The target was a RidA family protein from Gammaproteobacteria: MKLVTAEQLPVPGGHYSHGVMAGKLLFISGQLPFPPDAQEFPDGIEAQVIQAMANVEAVLQAAGASLSHLVSVQIYIVDVADWSVVNLAYSTLMGSHRPARVIIPCGPLHYGALVEISAVAEL

The starting binder was a nanobody, numbered sequentially along its chain: QVQLVESGGGLVQAGGSLRLSCAASGSDSPIISMGWYRQAPGKQRELVAAISILDRTNYADSVKGRFTISRGNAKNTVYLQMNSLSVEDTAVYYCAADVFLGGRLRPFSDAYQYWGQGTQVTVSS

The predicted pose of the binder on its target:
């Protein structure tokens, strides 16, 4: 087991790592939509999805991977009314790559985030 | 390396119209936001209009109802239709863009990653 740290992301605020390698699988901890070096979320669900995905990619890059290595993506949203915007922003970023995915409405997310994204990649 | 090339600036009489275009090239990643900024002599650069990857638009109050931002069929070109121009619109207009990878993502902000050289718009009375 090997810990993965993306230096441009905030130091984890709890008892977790940015990512964990187990064999060829990279498990990426849930990413809130904090921009690098910022303490505020971008305004609105579109910008937050894009930022959370950029943070997922930062963890991928720290392991020498990219979005094309994703095999499973878990997207947690506060409001099901945002589903279509989340789906469209996500699919635009992923292009032709179609890993396993779920978009799940949940209760309130930490710090008032609208979205949080976890993922698994295969290297 | 993203390169942004503006065109369509020039001299126009008050009450007239201009259409600016900006073409982005050299991006390996999706362009997630494009916008137009302007800087008049002696003033700070200010947002005019921005458009997101999902075609959501944002306009400065001073141009609402007169200017329209749009994108071309390919996501790498943005236009600014400028109507009912006045002398206060005289400025250098800059195109700006963010790409998904490698930057701070704050759509509709002054912290865009890439900027064009600018195109002069001069409105005469």
């Amino acid at each position: 087991m090997k810990l993965v740290t993306a230096e441009q992301l905030p130091v984890p605020g709890g008892h977790y790592s940015h990512g964990v390698m187990a064999g060829k699988l990279l498990f990426i901890s849930g990413q809130l939509p904090f921009p690098p070096d910022a303490q505020e979320f971008p305004d609105g669900i579109e910008a937050q999805v894009i930022q959370a995905m950029a943070n997922v990619e930062a963890v991928l890059q720290a392991a020498g991977a990219s979005l094309s290595h994703l095999v499973s993506v878990q997207i947690y949203i506060v409001d099901v009314a945002d589903w279509s915007v989340v789906n469209l922003a996500y699919s635009t970023l992923m292009g032709s790559h179609r890993p396993a995915r779920v978009i799940i409405p949940c209760g309130p997310l930490h710090y008032g985030a609208l979205v949080e994204i976890s993922a698994v990649a295969e290297l | 390396q993203v390169q942004l090339v503006e065109s369509g600036g020039g001299l126009v009489q008050a009450g007239g119209s201009l259409r600016l275009s900006c073409a982005a090239s050299g991006s390996d990643s999706p362009i997630i936001s494009m916008g137009w900024y302007r800087q008049a002599p002696g003033k700070q650069r200010e947002l005019v209009a921005a458009i997101s990857i999902l075609d959501r638009t944002n306009y400065a109050d001073s141009v609402k109802g007169r200017f329209t931002i749009s994108r071309g069929n390919a996501k790498n070109t943005v236009y600014l239709q400028m109507n009912s121009l006045s002398v206060e619109d005289t400025a250098v207009y800059y195109c700006a863009a963010d790409v998904f990878l490698g930057g701070r993502l704050r759509p509709f902000s002054d912290a865009y990653q890439y900027w064009g050289q600018g195109t002069q718009v001069t409105v005469s009375s």

All structures and binding outcomes described here were predicted rather than measured.

## Trial 1: Leu54Trp and Arg104Asn

Leu54Trp in CDR2, with Arg104Asn in CDR3, was inferior to the starting design by the score. Binder Leu54 had rested against the target's Glu46, Leu88 and Ala89, its backbone hydrogen-bonded to Glu46, while binder Arg104 had bonded to the backbone of target Asp37. The variant could not be placed reliably, and neither substitution could be singled out. Both were dropped.

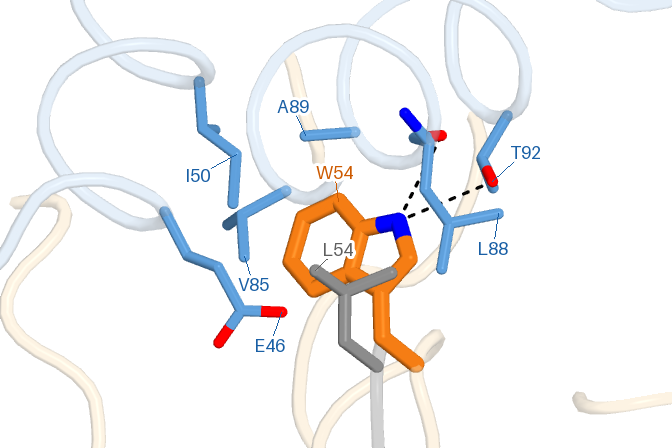
Leu54Trp near target Glu46, Leu88 and Ala89, with the old side chain gray, the new one orange and target residues blue. Throughout, dashed lines are the polar contacts of just the one model drawn; the discussion ignores those that don't recur across predictions.

## Trial 2: Phe100Leu

Phe100Leu in CDR3 was predicted to stabilize the complex and was kept. The phenylalanine had covered a largely hydrophobic helical patch of the target: Ile50, Met53, Ala54, Glu57, Leu67 and Leu93. Leucine retained all but Glu57 and Leu67, which were taken up by the binder's Ser29, through a hydrogen bond, and Pro30, respectively. Binder Ile53 also reached target Leu93, although binder Ser52 and Leu54 lost hydrogen bonds to target Glu46. The smaller side chain probably let neighboring loops settle closer.

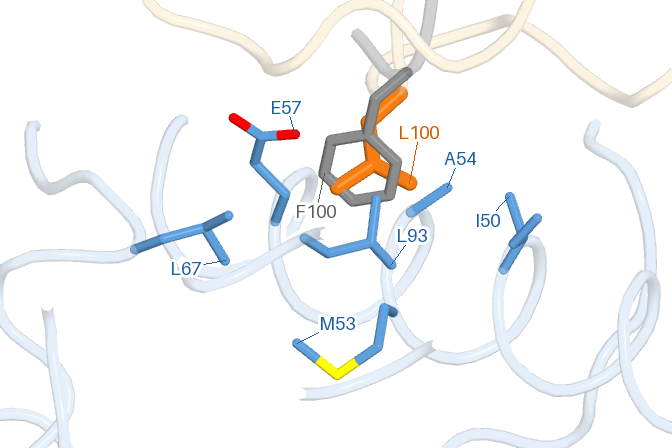
Phe100Leu among target Ile50, Met53, Ala54, Glu57, Leu67 and Leu93.

## Trial 3: Pro30Val and Ile53Thr

Combining Pro30Val in CDR1 with Ile53Thr in CDR2 was predicted to destabilize the complex severely, and the pair was discarded. The proline had lain against target Leu67 and Leu93, the isoleucine against target Thr92 and Leu93. No dependable binding geometry emerged afterward. Losing proline's rigidity or bringing a hydroxyl to a nonpolar surface may have been responsible.

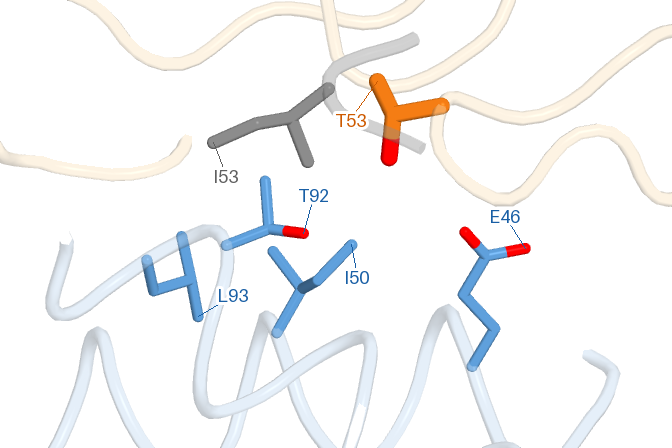
Ile53Thr with target Glu46, Ile50, Thr92 and Leu93.

## Trial 4: Ile32Met and Arg56His

By the score, Ile32Met in CDR1 with Arg56His in CDR2 was far inferior to the best design so far. Binder Ile32 had contacted target Ile50, and binder Arg56 had formed a salt bridge with target Glu46. Histidine, shorter and mostly neutral, would be a poor replacement in that bridge, but the variant's placement was uncertain and the methionine may have contributed.

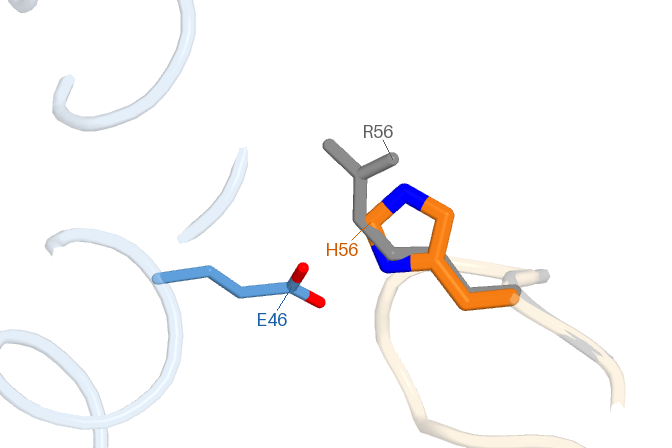
Arg56His beside target Glu46, with the variant laid onto the earlier design's pose.

## Trial 5: Ile53Leu and Leu105Gly

Ile53Leu in CDR2 and Leu105Gly in CDR3 were together superior by the score, and both were carried forward. Binder Leu53 kept the contacts with target Thr92 and Leu93 and added Ile50 and Ala89, suggesting that branching farther from the backbone suited this surface. Binder Leu105 had leaned on target Ala47 and Ile50, whereas glycine only grazed Pro42, Ala47 and Gln51. The gain could have come from either change.

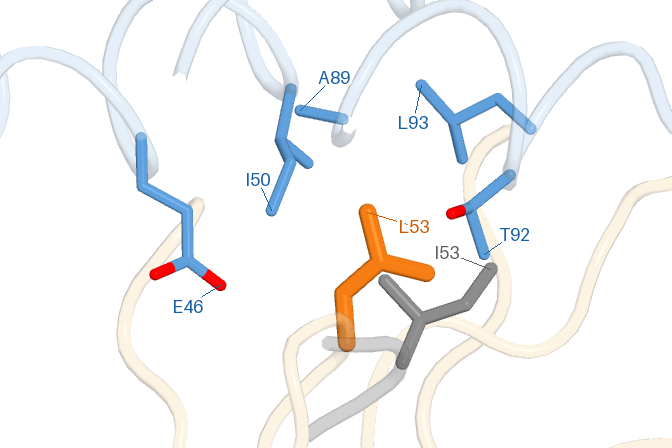
Ile53Leu among target Ile50, Ala89, Thr92 and Leu93.

## Trial 6: Asp98Asn

Asp98Asn in CDR3 left the predicted stability essentially unchanged and was not adopted. Neither side chain made a persistent contact with the target, which probably explains why removing the negative charge mattered so little.

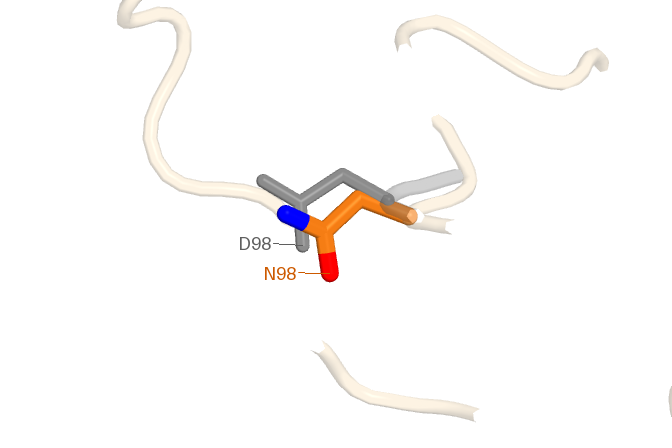
Asp98Asn, with no target residue near enough to be drawn.

## Trial 7: Arg104Tyr

Arg104Tyr in CDR3 scored about level with the best design so far, so arginine stayed. Its salt bridge to Asp37, in a target loop, gave way to tyrosine packing against the adjacent Pro35 and Pro36. Aromatic rings sit well on prolines, and one interaction may simply have paid for the other.

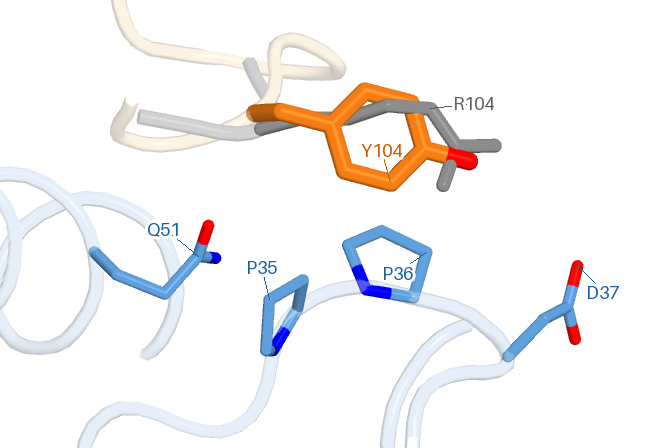
Arg104Tyr beside target Pro35, Pro36 and Asp37.

## Trial 8: Ser29Asp and Leu100Phe

Ser29Asp in CDR1, with the reversion Leu100Phe, was predicted to destabilize the complex, and neither was retained. Aspartate lost serine's hydrogen bond to target Glu57, whose like charge may have repelled it. Phenylalanine regained target Leu67 as binder Pro30 lost it, reversing the earlier exchange. CDR2 gained hydrogen bonds to target Glu46, but binder Leu53 left target Ala89, and binder Leu101 lost its backbone bond to target Glu57. The result agreed with the preference for leucine in trial 2.

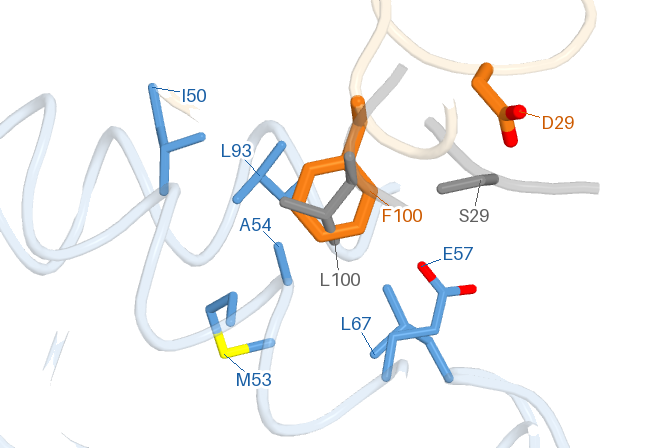
Leu100Phe and Ser29Asp with target Ile50, Met53, Glu57 and Leu67.

## Trial 9: Asn58Lys and Pro107Leu

With Asn58Lys in CDR2 and Pro107Leu in CDR3, the variant was superior by the score and became the best design so far. Proline had made no lasting contact, but leucine reached target Glu46 and Ala47, and binder Ser52 recovered its hydrogen bond to that glutamate. Binder position 58 had no stable contact before or after, making the new packing the likelier cause, though it was not tested alone.

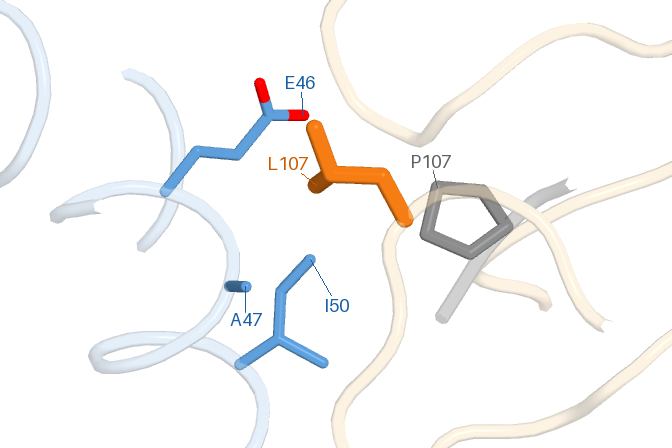
Pro107Leu near target Glu46, Ala47 and Ile50.

## Trial 10: Gly103Thr and Gly105Trp

The CDR3 substitutions Gly103Thr and Gly105Trp made no appreciable difference to the score and were left behind. Threonine, like the glycine before it, only brushed the target. Tryptophan exchanged a backbone hydrogen bond to target Gln51 for packing on Glu46, Ala47 and Ile50, and binder Arg104 settled against target Pro36. However, binder Leu107 lost target Glu46 and Ala47, so tryptophan seemed largely to take over surface that was already covered.

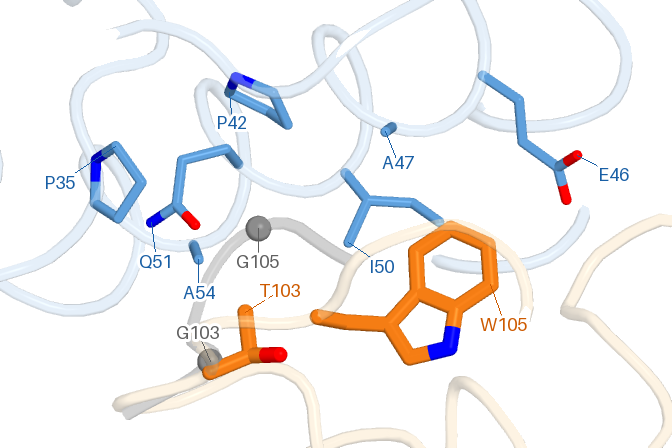
Gly105Trp and Gly103Thr with target Glu46, Ala47, Ile50 and Gln51.

## Trial 11: Ser29Tyr and Leu107Met

Ser29Tyr with Leu107Met proved inferior by the score and was set aside. Methionine touched the same target residues as leucine, Glu46 and Ala47, while tyrosine replaced serine's hydrogen bond to target Glu57 with packing. The binder's Gly102 and Gly103 gained backbone bonds to the target, but binder Leu101 came away from target Glu57 and Gln61. The losses around that glutamate may have outweighed the new bonds.

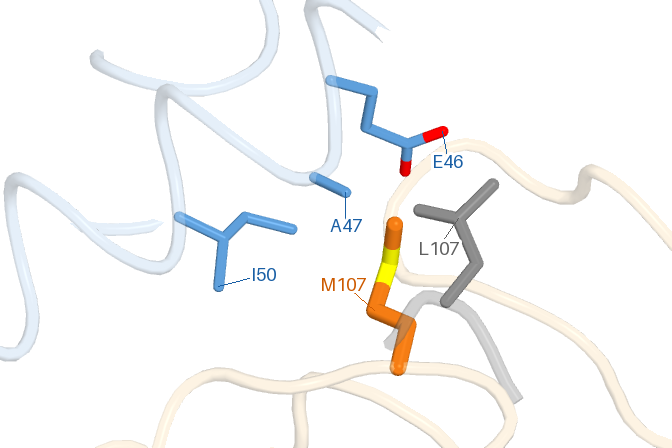
Leu107Met near target Glu46, Ala47 and Ile50.

## Trial 12: Leu101Asn

Leu101Asn in CDR3 was predicted neither to stabilize nor to destabilize the complex noticeably, and leucine remained. It had lain along target Glu57 and Gln61, whereas asparagine showed just a backbone hydrogen bond to Glu57. Hydrophobic packing on these polar residues apparently contributed little by itself.

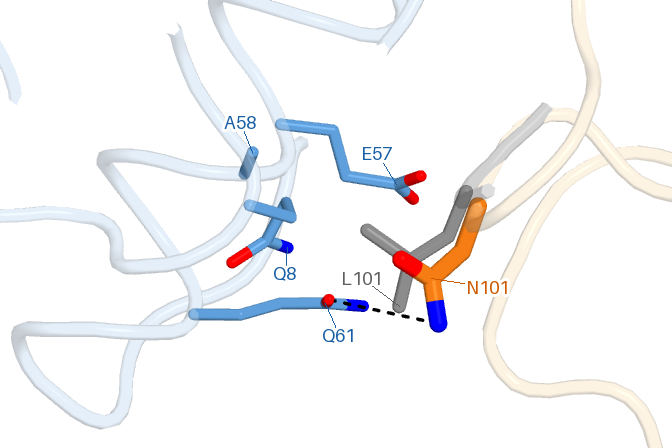
Leu101Asn with target Gln8, Glu57, Ala58 and Gln61.

## Trial 13: Ser29Ile and Leu54Lys

Ser29Ile and Leu54Lys together were far inferior by the score and were rejected. The prediction gave no trustworthy arrangement of the two proteins, leaving only chemical inference. Isoleucine lacks the hydroxyl that had bonded to target Glu57, and lysine would bring a charge to the spot where leucine had met target Leu88 and Ala89. Having target Glu46 nearby evidently did not rescue the pair.

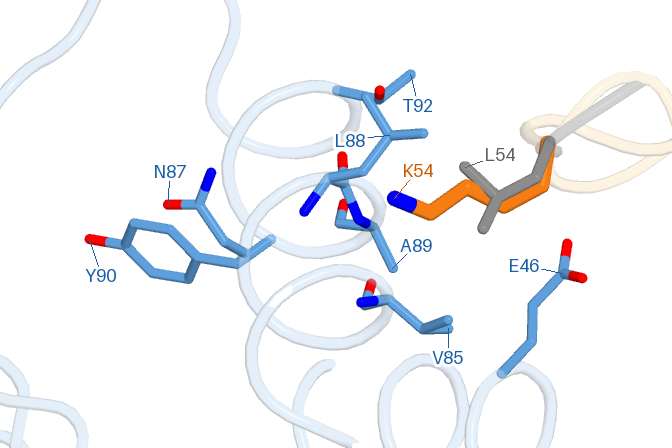
Leu54Lys near target Glu46, Leu88 and Ala89, with the variant superimposed on the earlier design's pose.

## Trial 14: Gly103Ala

Gly103Ala in CDR3 was predicted to stabilize the complex and was carried forward. Glycine had skimmed target Pro36 and Gln51, and alanine extended that light touch to Ile50 and Ala54. Elsewhere, the binder's framework Lys75 came against target Thr92. Such modest contacts did not fully explain the gain; the methyl group may also have restrained the loop.

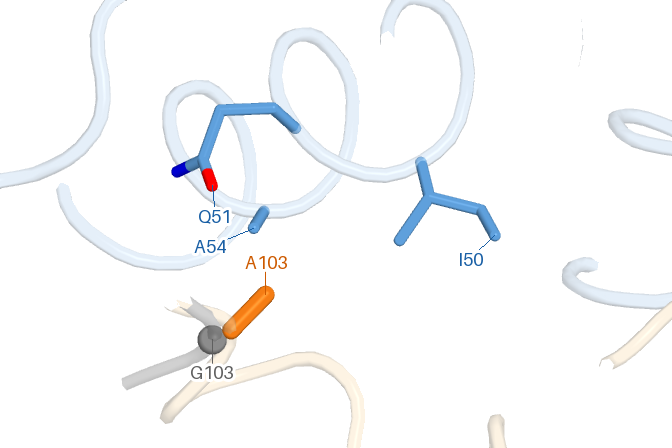
Gly103Ala beside target Ile50, Gln51 and Ala54.

## Trial 15: Leu54Phe and Gly105Leu

Leu54Phe with Gly105Leu was predicted to destabilize the complex greatly, so both were dropped. Phenylalanine reached target Ile50 and Thr92 but gave up Leu88 and the backbone bond to Glu46. Binder Ser52 also lost its bond to that glutamate, and binder Leu53 lost target Ile50 and Ala89, as though the ring had displaced its neighbors. The new leucine packed around target Ala47 and Gln51, while the backbone bond to Gln51 passed to binder Ala103. Disruption of CDR2 was a plausible cause, but was not isolated.

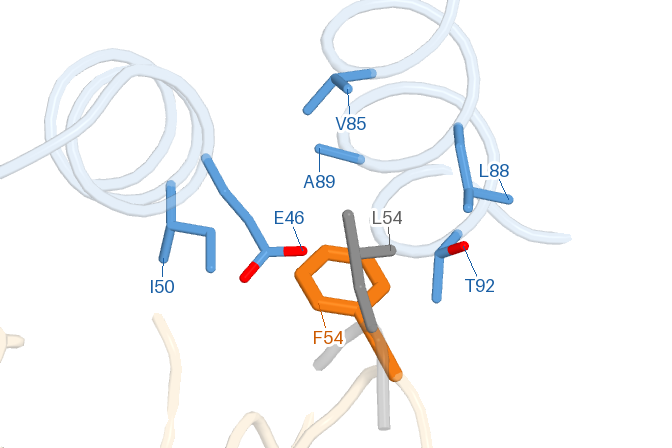
Leu54Phe among target Glu46, Ile50, Leu88, Ala89 and Thr92.

## Trial 16: Arg104His and Gly105Ile

The score placed Arg104His with Gly105Ile as far inferior to the best design so far. Histidine packed against target Pro35 and Pro36, which arginine now only grazed. Isoleucine kept the backbone bond to target Gln51 and added packing on Ala47, Ile50 and Gln51. Binder Ala103 gained a bond to that glutamine too, while binder Leu107 lost target Glu46. These contacts did not account for so large a decline, nor did bulk alone, since tryptophan had been tolerated at binder position 105.

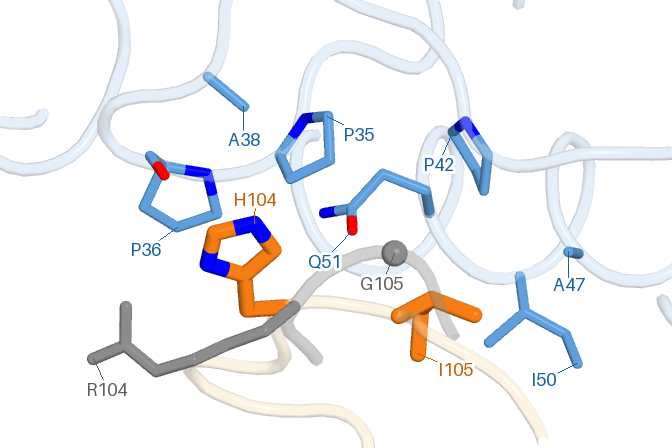
Gly105Ile and Arg104His with target Pro35, Pro36, Ala47, Ile50 and Gln51.

## Trial 17: Leu54Asn

On its own, Leu54Asn was far inferior by the score and was not kept. Asparagine preserved the backbone bond to target Glu46 and the contacts with Glu46, Leu88 and Ala89, even adding a hydrogen bond to the backbone of Ala89. Binder Lys75 lost target Thr92. Presumably, stripping water from an amide on this mostly nonpolar patch cost more than the new bond returned.

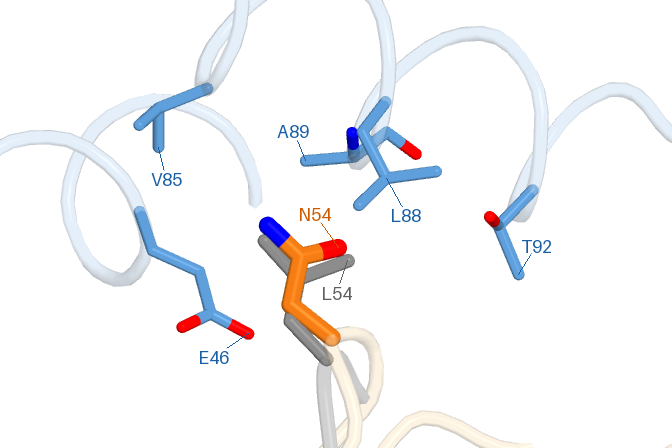
Leu54Asn near target Glu46, Leu88 and Ala89.

## What the predictions favored

The best design overall carried Ile53Leu, Asn58Lys, Phe100Leu, Gly103Ala, Leu105Gly and Pro107Leu, and was far superior to the start by the score, with a confidently predicted interface.

Its sequence was: QVQLVESGGGLVQAGGSLRLSCAASGSDSPIISMGWYRQAPGKQRELVAAISLLDRTKYADSVKGRFTISRGNAKNTVYLQMNSLSVEDTAVYYCAADVLLGARGRLFSDAYQYWGQGTQVTVSS

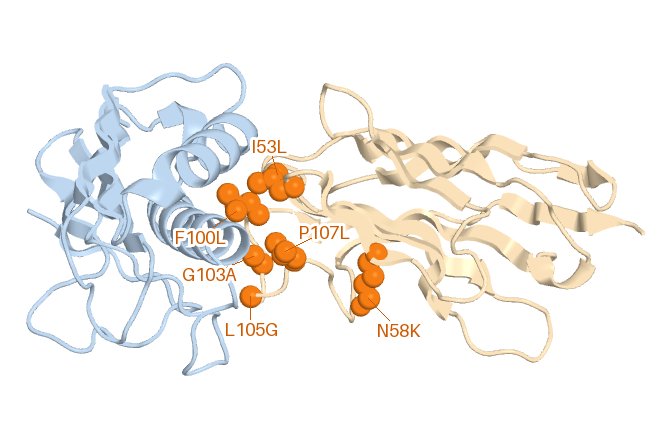
The final complex, with the target pale blue, the binder pale orange and side chains that differ from the start as orange spheres.

The predictions favored aliphatic side chains over the target's helices. Binder Leu53 and Leu100 shared target Ile50 and Leu93, flanked by binder Pro30 and Ile32. Binder Leu54 covered target Leu88 and Ala89, and binder Leu107 covered target Glu46 and Ala47. Single substitutions in the binder gave the firmest preferences: leucine over phenylalanine at 100, leucine over asparagine at 54, and alanine over glycine at 103.

Around that core, the favored design supplied polar partners: binder Ser52, Arg56 and the CDR2 backbone for target Glu46, binder Ser29 for target Glu57, and the backbone of binder Gly105 for target Gln51. Binder positions 98, 101 and 104 each tolerated the one substitution tried there alone.

The predictions argued against polar, charged or aromatic replacements for binder Leu54, against replacing binder Ser29, Pro30, Ile32 or Arg56, and against threonine at 53 or leucine and isoleucine at 105. Apart from Leu54Asn, those cautions rested on paired substitutions. Extra contacts and hydrogen bonds were no guarantee of greater predicted stability.